# Side-chain substitutions in an antibody Fv designed against a Rap1a domain protein

The target is a Rap1a immunity protein domain-containing protein from Alphaproteobacteria.

Target sequence: MKTAFGAIAVALALIGSPAHAEEPPEKSLSEFLDECAGNPDYCRAYTHAFIPAFIEKFSFNPDPACVPVEPYEAANTVLQYMFILGVEPEWAERSDGLAMAEAVLESYPCLTDE

Starting Fv, numbered sequentially along each chain: VH: QVQLQESGPGLVKPSETLSLTCTVSGFFNVFNYWHWVRQAPGKGLEWLGVILAGDNTLYNTPFTSRLTISVDTSKNQFSLKLSSVTAADTAVYYCARAQSSALVHWGQGTLVTVSS VL: EIVLTQSPDFQSVTPKEKVTITCRASQSAGNYLHWYQQKPDQSPKLLIKHASTLQSGIPSRFSGSGSGTDFTLTINSLEAEDAATYYCQQTEKLPWTFGQGTKLEIK

Backbone model:
């Protein structure tokens, strides 16, 4: 399992965000992945919306070609990495939001190229 | 409701490749943890490996050079190939699905005998 | 690799009595320790997950306890149908490993 040093610092900032009215209570990564297994369309749509919001919130300024624009290609890639993280108990018990942020940064390291 | 069923030849010759398929009914997708476990006659359980996210695999250390796990989403199946088998590979082979790392759903198991 | 050692290997037990099976890990498994029941010629069945959480559909006479390196499966009032082999499994650290099994028979 690769760990990006800068990704950890960014992910910790997400833990401090207040819950939004439309978001469920914080789930563990394990709980989120169990829901995905039974309802992949939900997780794909959720992840699809997360990526641009995450990029905007932390003011990343990547090359326009960094993150694919094809429908759900980036979301599927990020979800694949989240399932890899979920093998590790350390990650499985962490918040799904923290895990998703880590998965975005690991899947698209070009986000942090300056 | 997920159900798993193993299939494949029950007899394999030494040095050949053991090949099994697990057919999944209910739901099947790449956003799951699909496992293989085996049990030699009269012995305990041995974890072989897992496939997740379509093509990501993790194998138990002794099997990294001989084991391939793959998925075919069009057939709702995942498969095991174990090359260069010996009599030590004689076992009941189970496919299984994990939830939160626990193996919640198990196939019925299929005995594979490695014999001349 | 985390080696799991169960005790006892075999136990003959009278119905209605309390049965205790232990599982000792060579390194900490945290609470990532699961218990399975396997009856003859059947696949394993999950009983307890994460050391102490009873799986849906499992009778309440089964319970699990422990963390770290020492874990216990308890059957509080043994039924005849509980004659089986019991396995612990750790999923704290790859590779995932099982204990050697504990066989329970009914007197």
């Amino acid at each position: 399992m690769k760990t990006a040093f800068g990704a950890i610092a960014v992910a910790l900032a997400l833990i401090g965000s207040p819950a939004h009215a439309e978001e469920p209570p914080e789930k563990s990564l394990s709980e989120f992945l169990d829901e995905c297994a039974g309802n992949p369309d939900y997780c794909r749509a959720y992840t699809h919306a997360f990526i641009p919001a995450f990029i905007e919130k932390f003011s990343f300024n990547p090359d326009p070609a960094c993150v694919p624009v094809e429908p759900y290609e980036a979301a599927n890639t990020v979800l694949q990495y989240m399932f890899i993280l979920g093998v590790e108990p350390e990650w499985a018990e962490r918040s799904d939001g923290l895990a998703m942020a880590e998965a975005v940064l690991e899947s698209y390291p070009c986000l942090t190229d300056e | 409701q997920v159900q798993l069923q193993e299939s494949g030849p029950g007899l394999v010759k030494p040095s050949e490749t053991l090949s099994l398929t697990c057919t999944v009914s209910g739901f099947f997708n790449v956003f799951n943890y699909w496992h293989w476990v085996r049990q030699a006659p009269g012995k305990g359980l041995e974890w072989l490996g897992v496939i997740l996210a379509g093509d990501n695999t993790l194998y138990n250390t002794p099997f990294t050079s001989r084991l391939t796990i793959s998925v075919d989403t069009s057939k709702n199946q995942f498969s095991l190939k174990l090359s260069s088998v010996t009599a030590a590979d004689t076992a009941v082979y189970y496919c299984a699905r994990a939830q939160s790392s626990a193996l919640v759903h198990w196939g019925q198991g299929t005995l594979v005998t490695v014999s001349s | 690799e985390i080696v799991l050692t169960q005790s006892p290997d075999f136990q003959s037990v009278t119905p209605k009595e309390k049965v205790t099976i232990t599982c000792r890990a060579s390194q900490s498994a945290g609470n990532y320790l699961h218990w399975y029941q396997q009856k003859p010629d059947q696949s394993p069945k999950l009983l307890i997950k994460h050391a102490s959480t009873l799986q849906s559909g499992i009778p309440s006479r089964f319970s699990g306890s422990g963390s770290g390196t020492d874990f216990t499966l308890t059957i509080n009032s043994l039924e005849a149908e509980d004659a089986a082999t019991y396995y612990c499994q750790q999923t704290e650290k790859l590779p995932w490993t099982f204990g050697q099994g504990t066989k329970l028979e009914i007197k």

All structures and binding effects described here are computed predictions, not experimental measurements.

## Design 1: heavy-chain L52A and Q99L

The starting Fv is the first incumbent. Heavy-chain L52A shortens a CDR-H2 leucine that rests on target F83 and I84, while heavy-chain Q99L replaces a CDR-H3 glutamine lying against target D34. Relative to the incumbent, predicted binding deteriorates sharply.

No reliable bound structure emerges. Lost hydrophobic contact at heavy-chain position 52 is a plausible cause, but this design alone cannot separate the mutations. The incumbent stays.

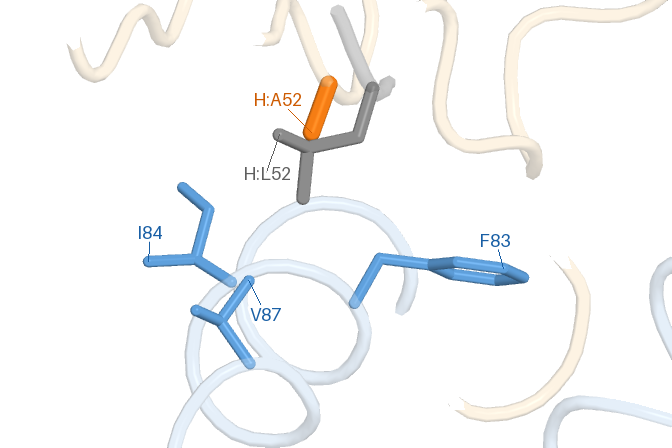
Heavy-chain L52A, with the old side chain in gray, the new one in orange, and target F83, I84 and V87 in blue. Here and below, any dashes link polar atoms that lie close in one sampled model; only those that persist from model to model count as bonds in the text.

## Design 2: heavy-chain N32S and Q99A

Both mutations shrink a polar side chain: heavy-chain N32, in CDR-H1, contacts target A37, and heavy-chain Q99 contacts target D34. In this mutant, predicted target binding is greatly diminished.

The Fv cannot be placed with confidence, and the pair is dropped. The shorter side chains may fail to reach the target, though either could account for the loss.

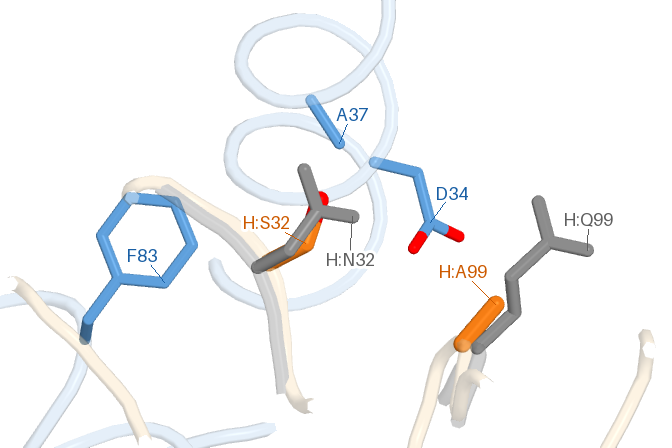
Heavy-chain N32S and Q99A with target D34, A37 and F83.

## Design 3: light-chain Y32N

Light-chain Y32, in CDR-L1, lies against target P89 and E93 and hydrogen-bonds to the latter. Predicted binding by the Y32N variant trails that of the incumbent.

Its contacts are uncertain. Asparagine can donate a hydrogen bond, but it probably lacks the reach and broad surface of the tyrosine, which is retained.

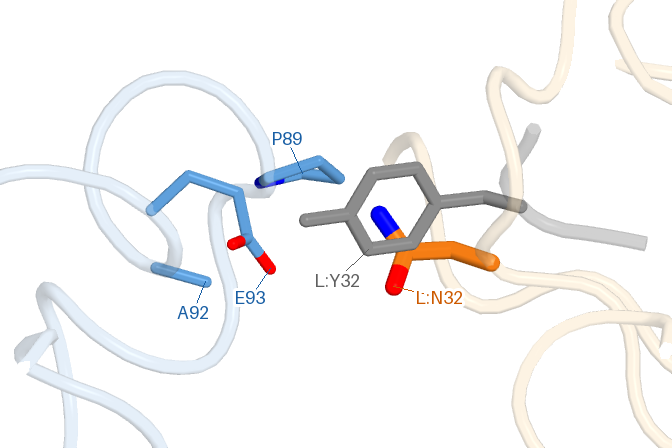
Light-chain Y32N with target P89, A92 and E93.

## Design 4: heavy-chain L52D

Heavy-chain L52D puts a carboxylate where leucine meets target F83 and I84. In this binder, the mutation is predicted to reduce binding severely.

No dependable pose is found, and leucine stays. Burying a charge against two nonpolar side chains would strip it of water without supplying a partner, which likely explains the penalty.

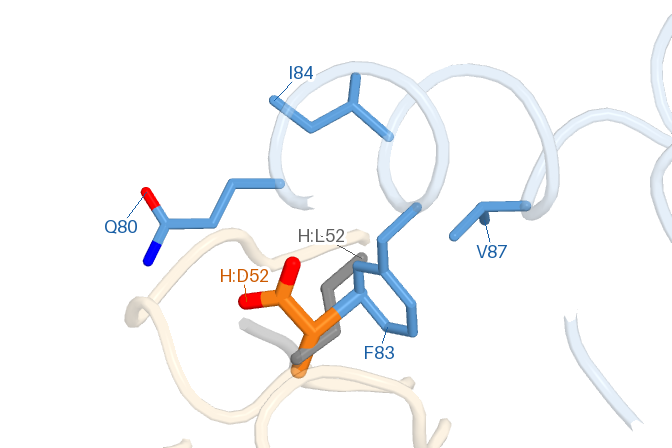
Heavy-chain L52D with target Q80, F83, I84 and V87.

## Design 5: heavy-chain Q99H and light-chain L94V

Heavy-chain Q99 sits against target D34, whereas light-chain L94, in CDR-L3, only grazes target V87. If histidine and valine respectively are introduced, the computed verdict is major impairment, and the incumbent stands.

The bound arrangement is unresolved. A rigid imidazole may fit poorly where glutamine could flex, but the shorter, β-branched valine may also contribute.

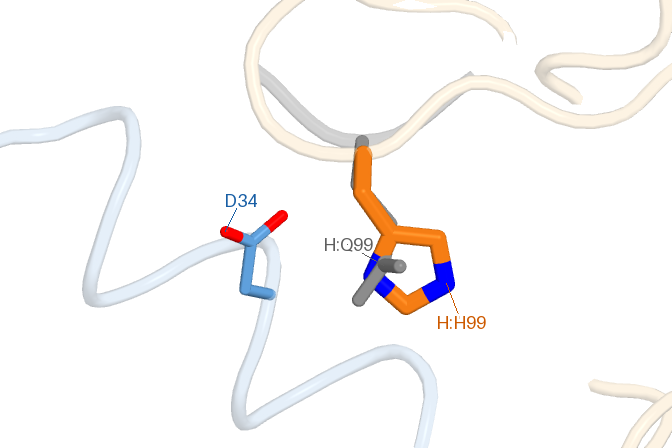
Heavy-chain Q99H near target D34, with the variant overlaid on the earlier design's pose.

## Design 6: heavy-chain S100M

Heavy-chain S100, in CDR-H3, hydrogen-bonds to target S30 and D34. The S100M variant, set against the incumbent, is predicted to be a much weaker binder.

It yields no trustworthy complex and is discarded. Methionine has no hydroxyl to make those bonds, and its length probably crowds a site that suits serine.

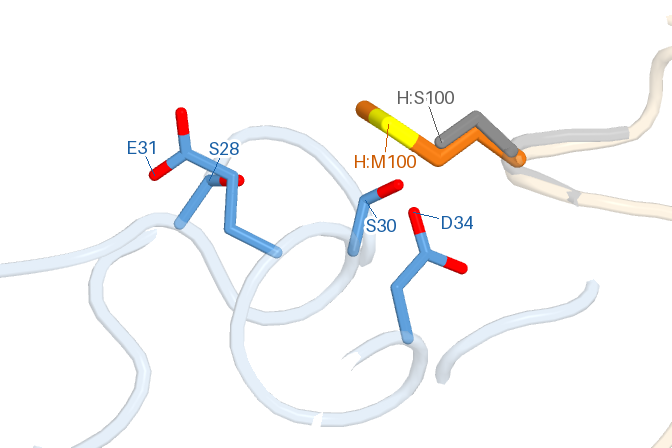
Heavy-chain S100M, superimposed on the earlier design's pose, with target S28, S30, E31 and D34.

## Design 7: heavy-chain L52W

Heavy-chain L52W exchanges the leucine on target F83 and I84 for a large aromatic residue. Relative to the incumbent, modelled binding deteriorates markedly.

The indole's contacts cannot be assigned reliably. Since alanine, aspartate and tryptophan all appear in poorer designs, this site seems to need moderate size as well as hydrophobicity. Leucine remains.

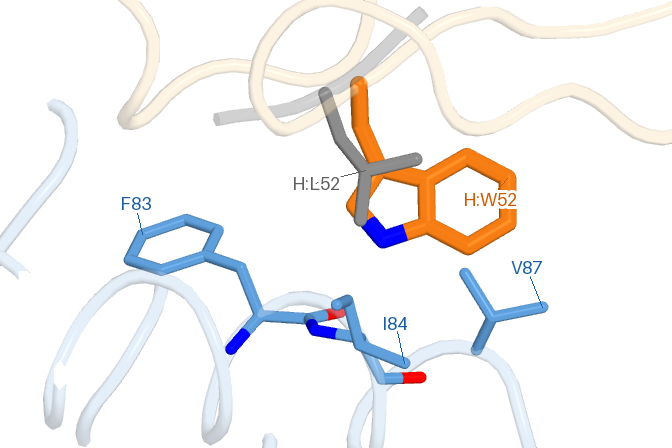
Heavy-chain L52W with target F83, I84 and V87.

## Design 8: heavy-chain N56D and light-chain N31M

Heavy-chain N56, in CDR-H2, contacts target I84, and light-chain N31, in CDR-L1, just brushes target E93. With aspartate and methionine in their respective places, predicted target binding is strongly diminished.

No convincing pose results, and neither mutation is kept. A negative charge beside nonpolar target I84 could be costly, although its effect is not isolated.

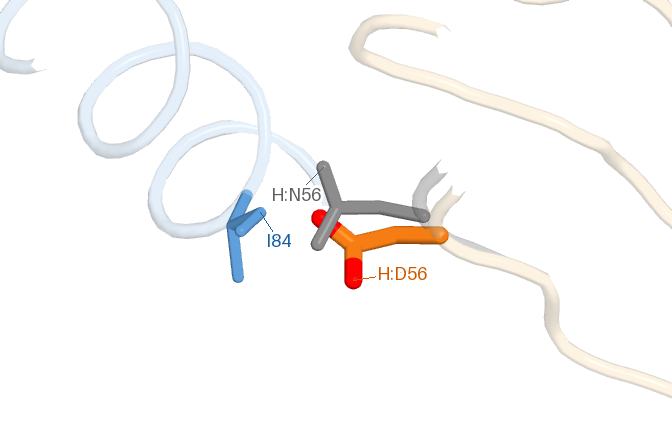
Heavy-chain N56D beside target I84.

## Design 9: heavy-chain Q99L

Heavy-chain Q99L now appears alone, replacing the glutamine against target D34. Predicted binding by this variant far surpasses that of the incumbent, and it becomes the new incumbent.

Leucine still contacts target D34, and heavy-chain F27 gains a contact with target P40. These small changes do not fully explain so large a gain; perhaps leucine fills the space without burying a polar amide. Design 1 differs from this one only by heavy-chain L52A, so its loss can now be assigned to that mutation.

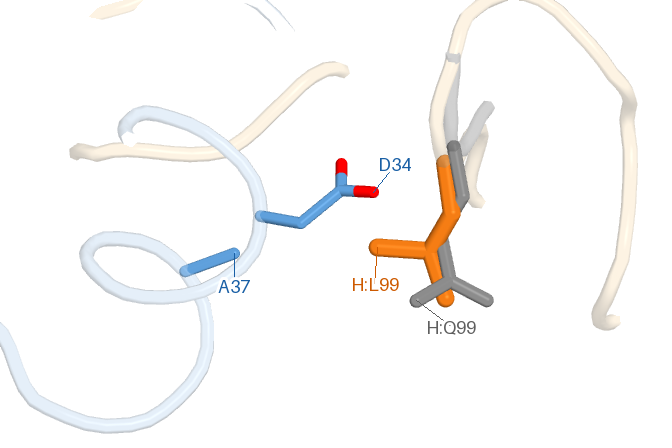
Heavy-chain Q99L with target D34 and A37.

## Design 10: light-chain E92Y

Light-chain E92, in CDR-L3, makes only marginal contact with target P89. In this binder, E92Y boosts predicted binding and is carried forward alongside heavy-chain Q99L.

The tyrosine packs against target P89. Aromatic faces associate favorably with proline rings, so a better-matched surface is the likely reason.

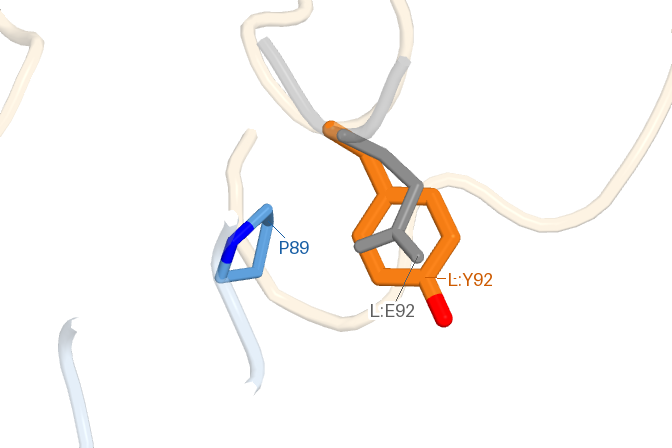
Light-chain E92Y beside target P89.

## Design 11: heavy-chain N32F

In the incumbent, heavy-chain N32 both touches target A37 and hydrogen-bonds to its backbone. If N32F is introduced, the predicted verdict is severe impairment.

The complex is too uncertain to interpret. Phenylalanine cannot supply the hydrogen bond and is probably too bulky so near the target backbone. Asparagine is kept.

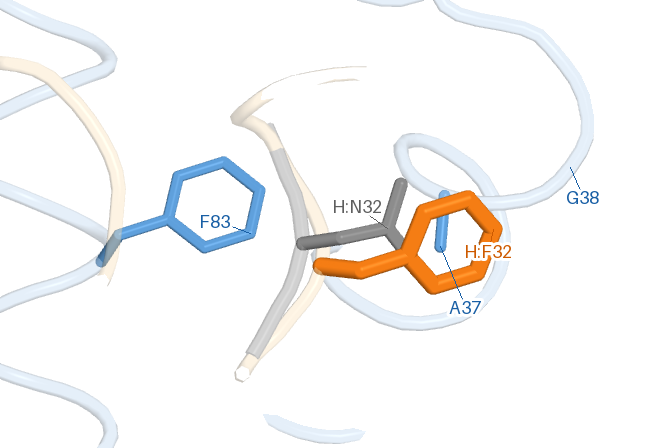
Heavy-chain N32F with target A37, G38 and F83.

## Design 12: heavy-chain S100R

Heavy-chain S100 hydrogen-bonds to target S30 and D34, and in the incumbent its backbone also bonds to that aspartate. The S100R variant is expected to bind far more weakly than the incumbent and is set aside.

Arginine might seem a natural partner for target D34, yet it merely rests against target S30. Heavy-chain N32 and R97 also lose their hydrogen bonds to the target A37 backbone, and heavy-chain L99 loses contact with target D34. As with methionine, the side chain appears too long for the site.

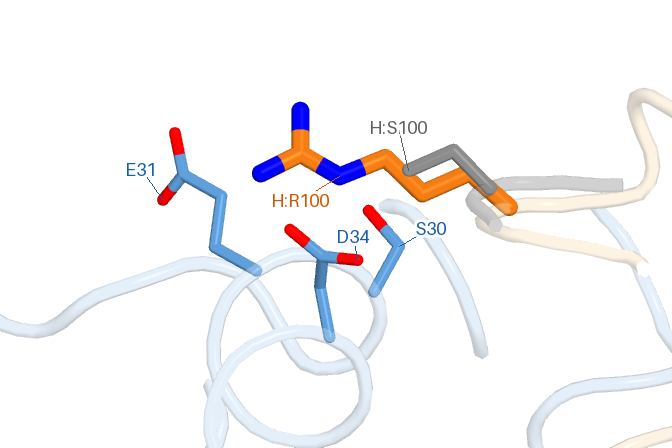
Heavy-chain S100R with target S30, E31 and D34.

## Design 13: heavy-chain L52A and S100R

These heavy-chain mutations replace the leucine on target F83 and I84 and the serine bonded to target S30 and D34. Relative to the incumbent, computed binding deteriorates steeply.

No credible pose is obtained, and the incumbent holds. Each mutation is unfavorable in an earlier comparison, and nothing suggests that either compensates for the other.

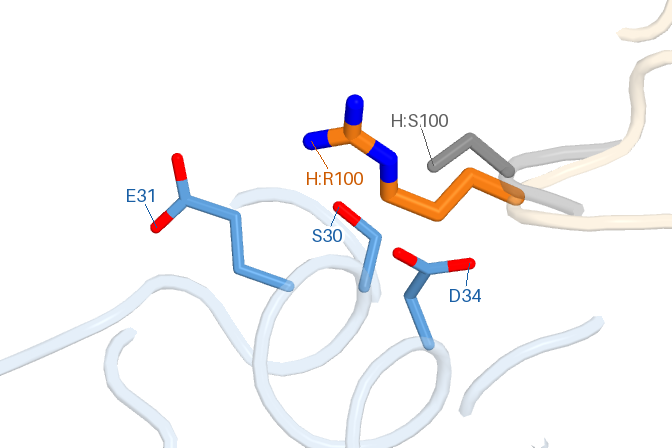
Heavy-chain S100R shown beside target S30, E31 and D34.

## Design 14: heavy-chain F31S and Y33A

Two CDR-H1 rings are removed together. Heavy-chain F31 contacts target N76, L79 and F83, while heavy-chain Y33 lies against target F83 and hydrogen-bonds to its backbone. The mutant's predicted binding is greatly diminished, so both rings stay.

Its placement is unreliable. Serine and alanine presumably leave the hydrophobic face of this target helix uncovered, though their separate costs are unknown.

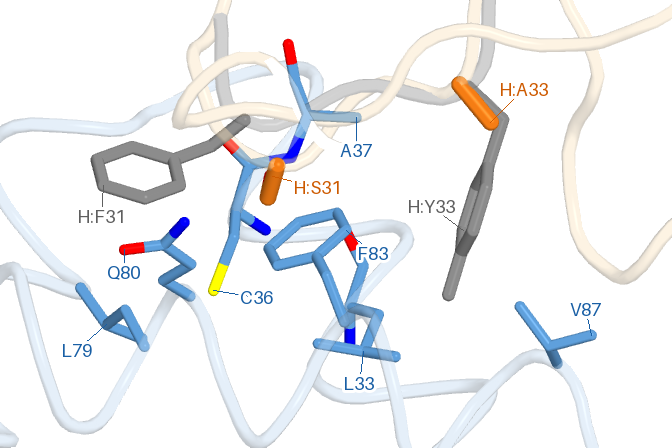
Heavy-chain F31S and Y33A, overlaid on the earlier design's pose, with target residues including A37, L79, Q80 and F83.

## Design 15: heavy-chain F31W and N56Y

Heavy-chain F31W enlarges the ring on target N76, L79 and F83, and heavy-chain N56Y replaces the amide against target I84. Predicted binding by this variant surpasses that of the incumbent, and both mutations are carried forward.

Tryptophan keeps the old contacts and adds target P40 and Q80, while tyrosine lies on target I84. The backbone of heavy-chain A53 gains a hydrogen bond to target Q80, although heavy-chain F27 loses contact with target A37. Broader aromatic coverage probably helps, but neither mutation can be credited alone.

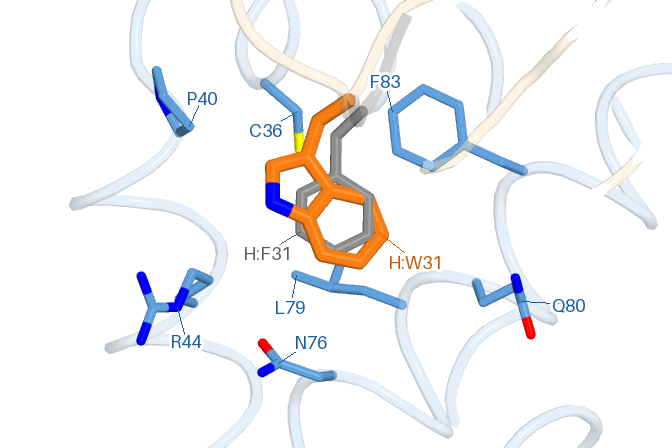
Heavy-chain F31W with target residues including P40, N76, L79, Q80 and F83.

## Design 16: heavy-chain N32Y and light-chain Y32D

Heavy-chain N32 contacts target A37 and bonds to its backbone; light-chain Y32 contacts target P89 and E93, bonding to the glutamate. Set against the incumbent, the variant with tyrosine and aspartate at these respective sites is a much weaker predicted binder.

It has no well-defined pose and is rejected. The new ring may crowd target A37, and the aspartate may repel target E93; either or both could be responsible.

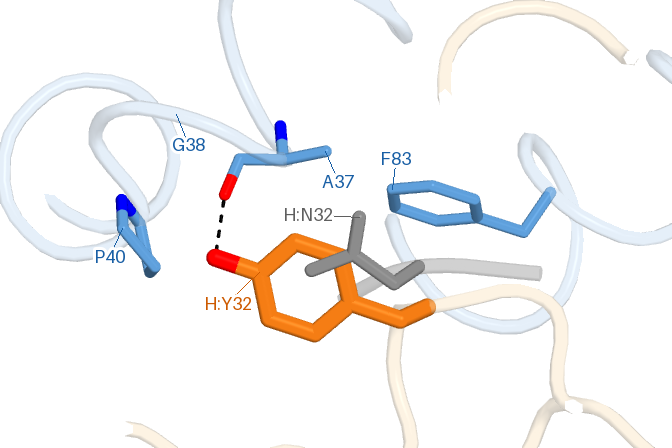
Heavy-chain N32Y with target A37, G38, P40 and F83.

## Design 17: heavy-chain N32E and light-chain L94Q

Heavy-chain N32E replaces the amide bonded to the target A37 backbone, and light-chain L94Q replaces a leucine that now rests on target V87. If both are introduced, the modelled verdict is impaired binding, and the incumbent is unchanged.

Each new residue touches the same partner, but the hydrogen bond is gone, as expected for a carboxylate that cannot donate one. Heavy-chain F27, W31 and A53 also lose contact with target G38, P40 and F83, respectively. The missing bond and the added polarity beside target V87 may both contribute.

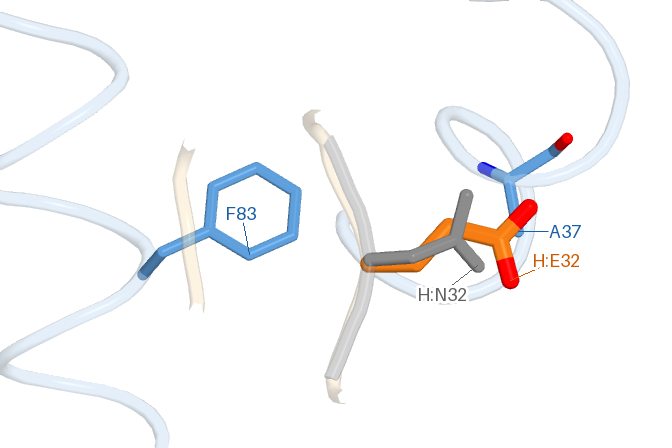
Heavy-chain N32E with target A37 and F83.

## The resulting Fv and what the predictions favor

The best design overall is design 15, which carries heavy-chain F31W, N56Y and Q99L and light-chain E92Y. Its predicted binding is far better than that of the starting Fv, and its interface is modelled with confidence.

Final sequence: VH: QVQLQESGPGLVKPSETLSLTCTVSGFFNVWNYWHWVRQAPGKGLEWLGVILAGDYTLYNTPFTSRLTISVDTSKNQFSLKLSSVTAADTAVYYCARALSSALVHWGQGTLVTVSS VL: EIVLTQSPDFQSVTPKEKVTITCRASQSAGNYLHWYQQKPDQSPKLLIKHASTLQSGIPSRFSGSGSGTDFTLTINSLEAEDAATYYCQQTYKLPWTFGQGTKLEIK

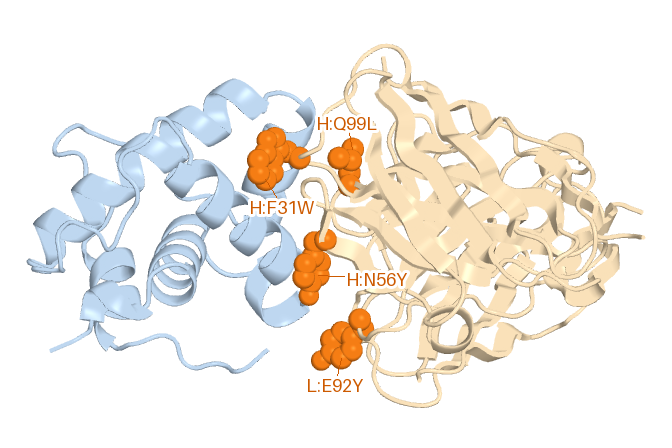
The whole final complex, with the target in pale blue, the binder in pale orange, and side chains that differ from the start as orange spheres.

Along the target helix from N76 to V87, the predictions favor aromatic and aliphatic cover: rings at heavy-chain positions 31 and 33, tyrosine at 56 (tested only alongside W31), and a medium-sized leucine at 52. Heavy-chain L58 and light-chain L94 extend this surface to target V87, while heavy-chain A53 and D55 hydrogen-bond to target Q80.

Around target S30, D34 and A37, they favor compact hydrogen-bonding residues, namely heavy-chain S100 and N32, together with a nonpolar leucine at heavy-chain position 99. Near target P89 and E93, they favor tyrosines at light-chain positions 32 and 92.

The predictions argue against shrinking, charging or greatly enlarging heavy-chain L52, placing long or bulky side chains at heavy-chain positions 32 and 100, and stripping aromatic rings from the interface. Even a charge complementary to the target is unlikely to help where its side chain does not fit.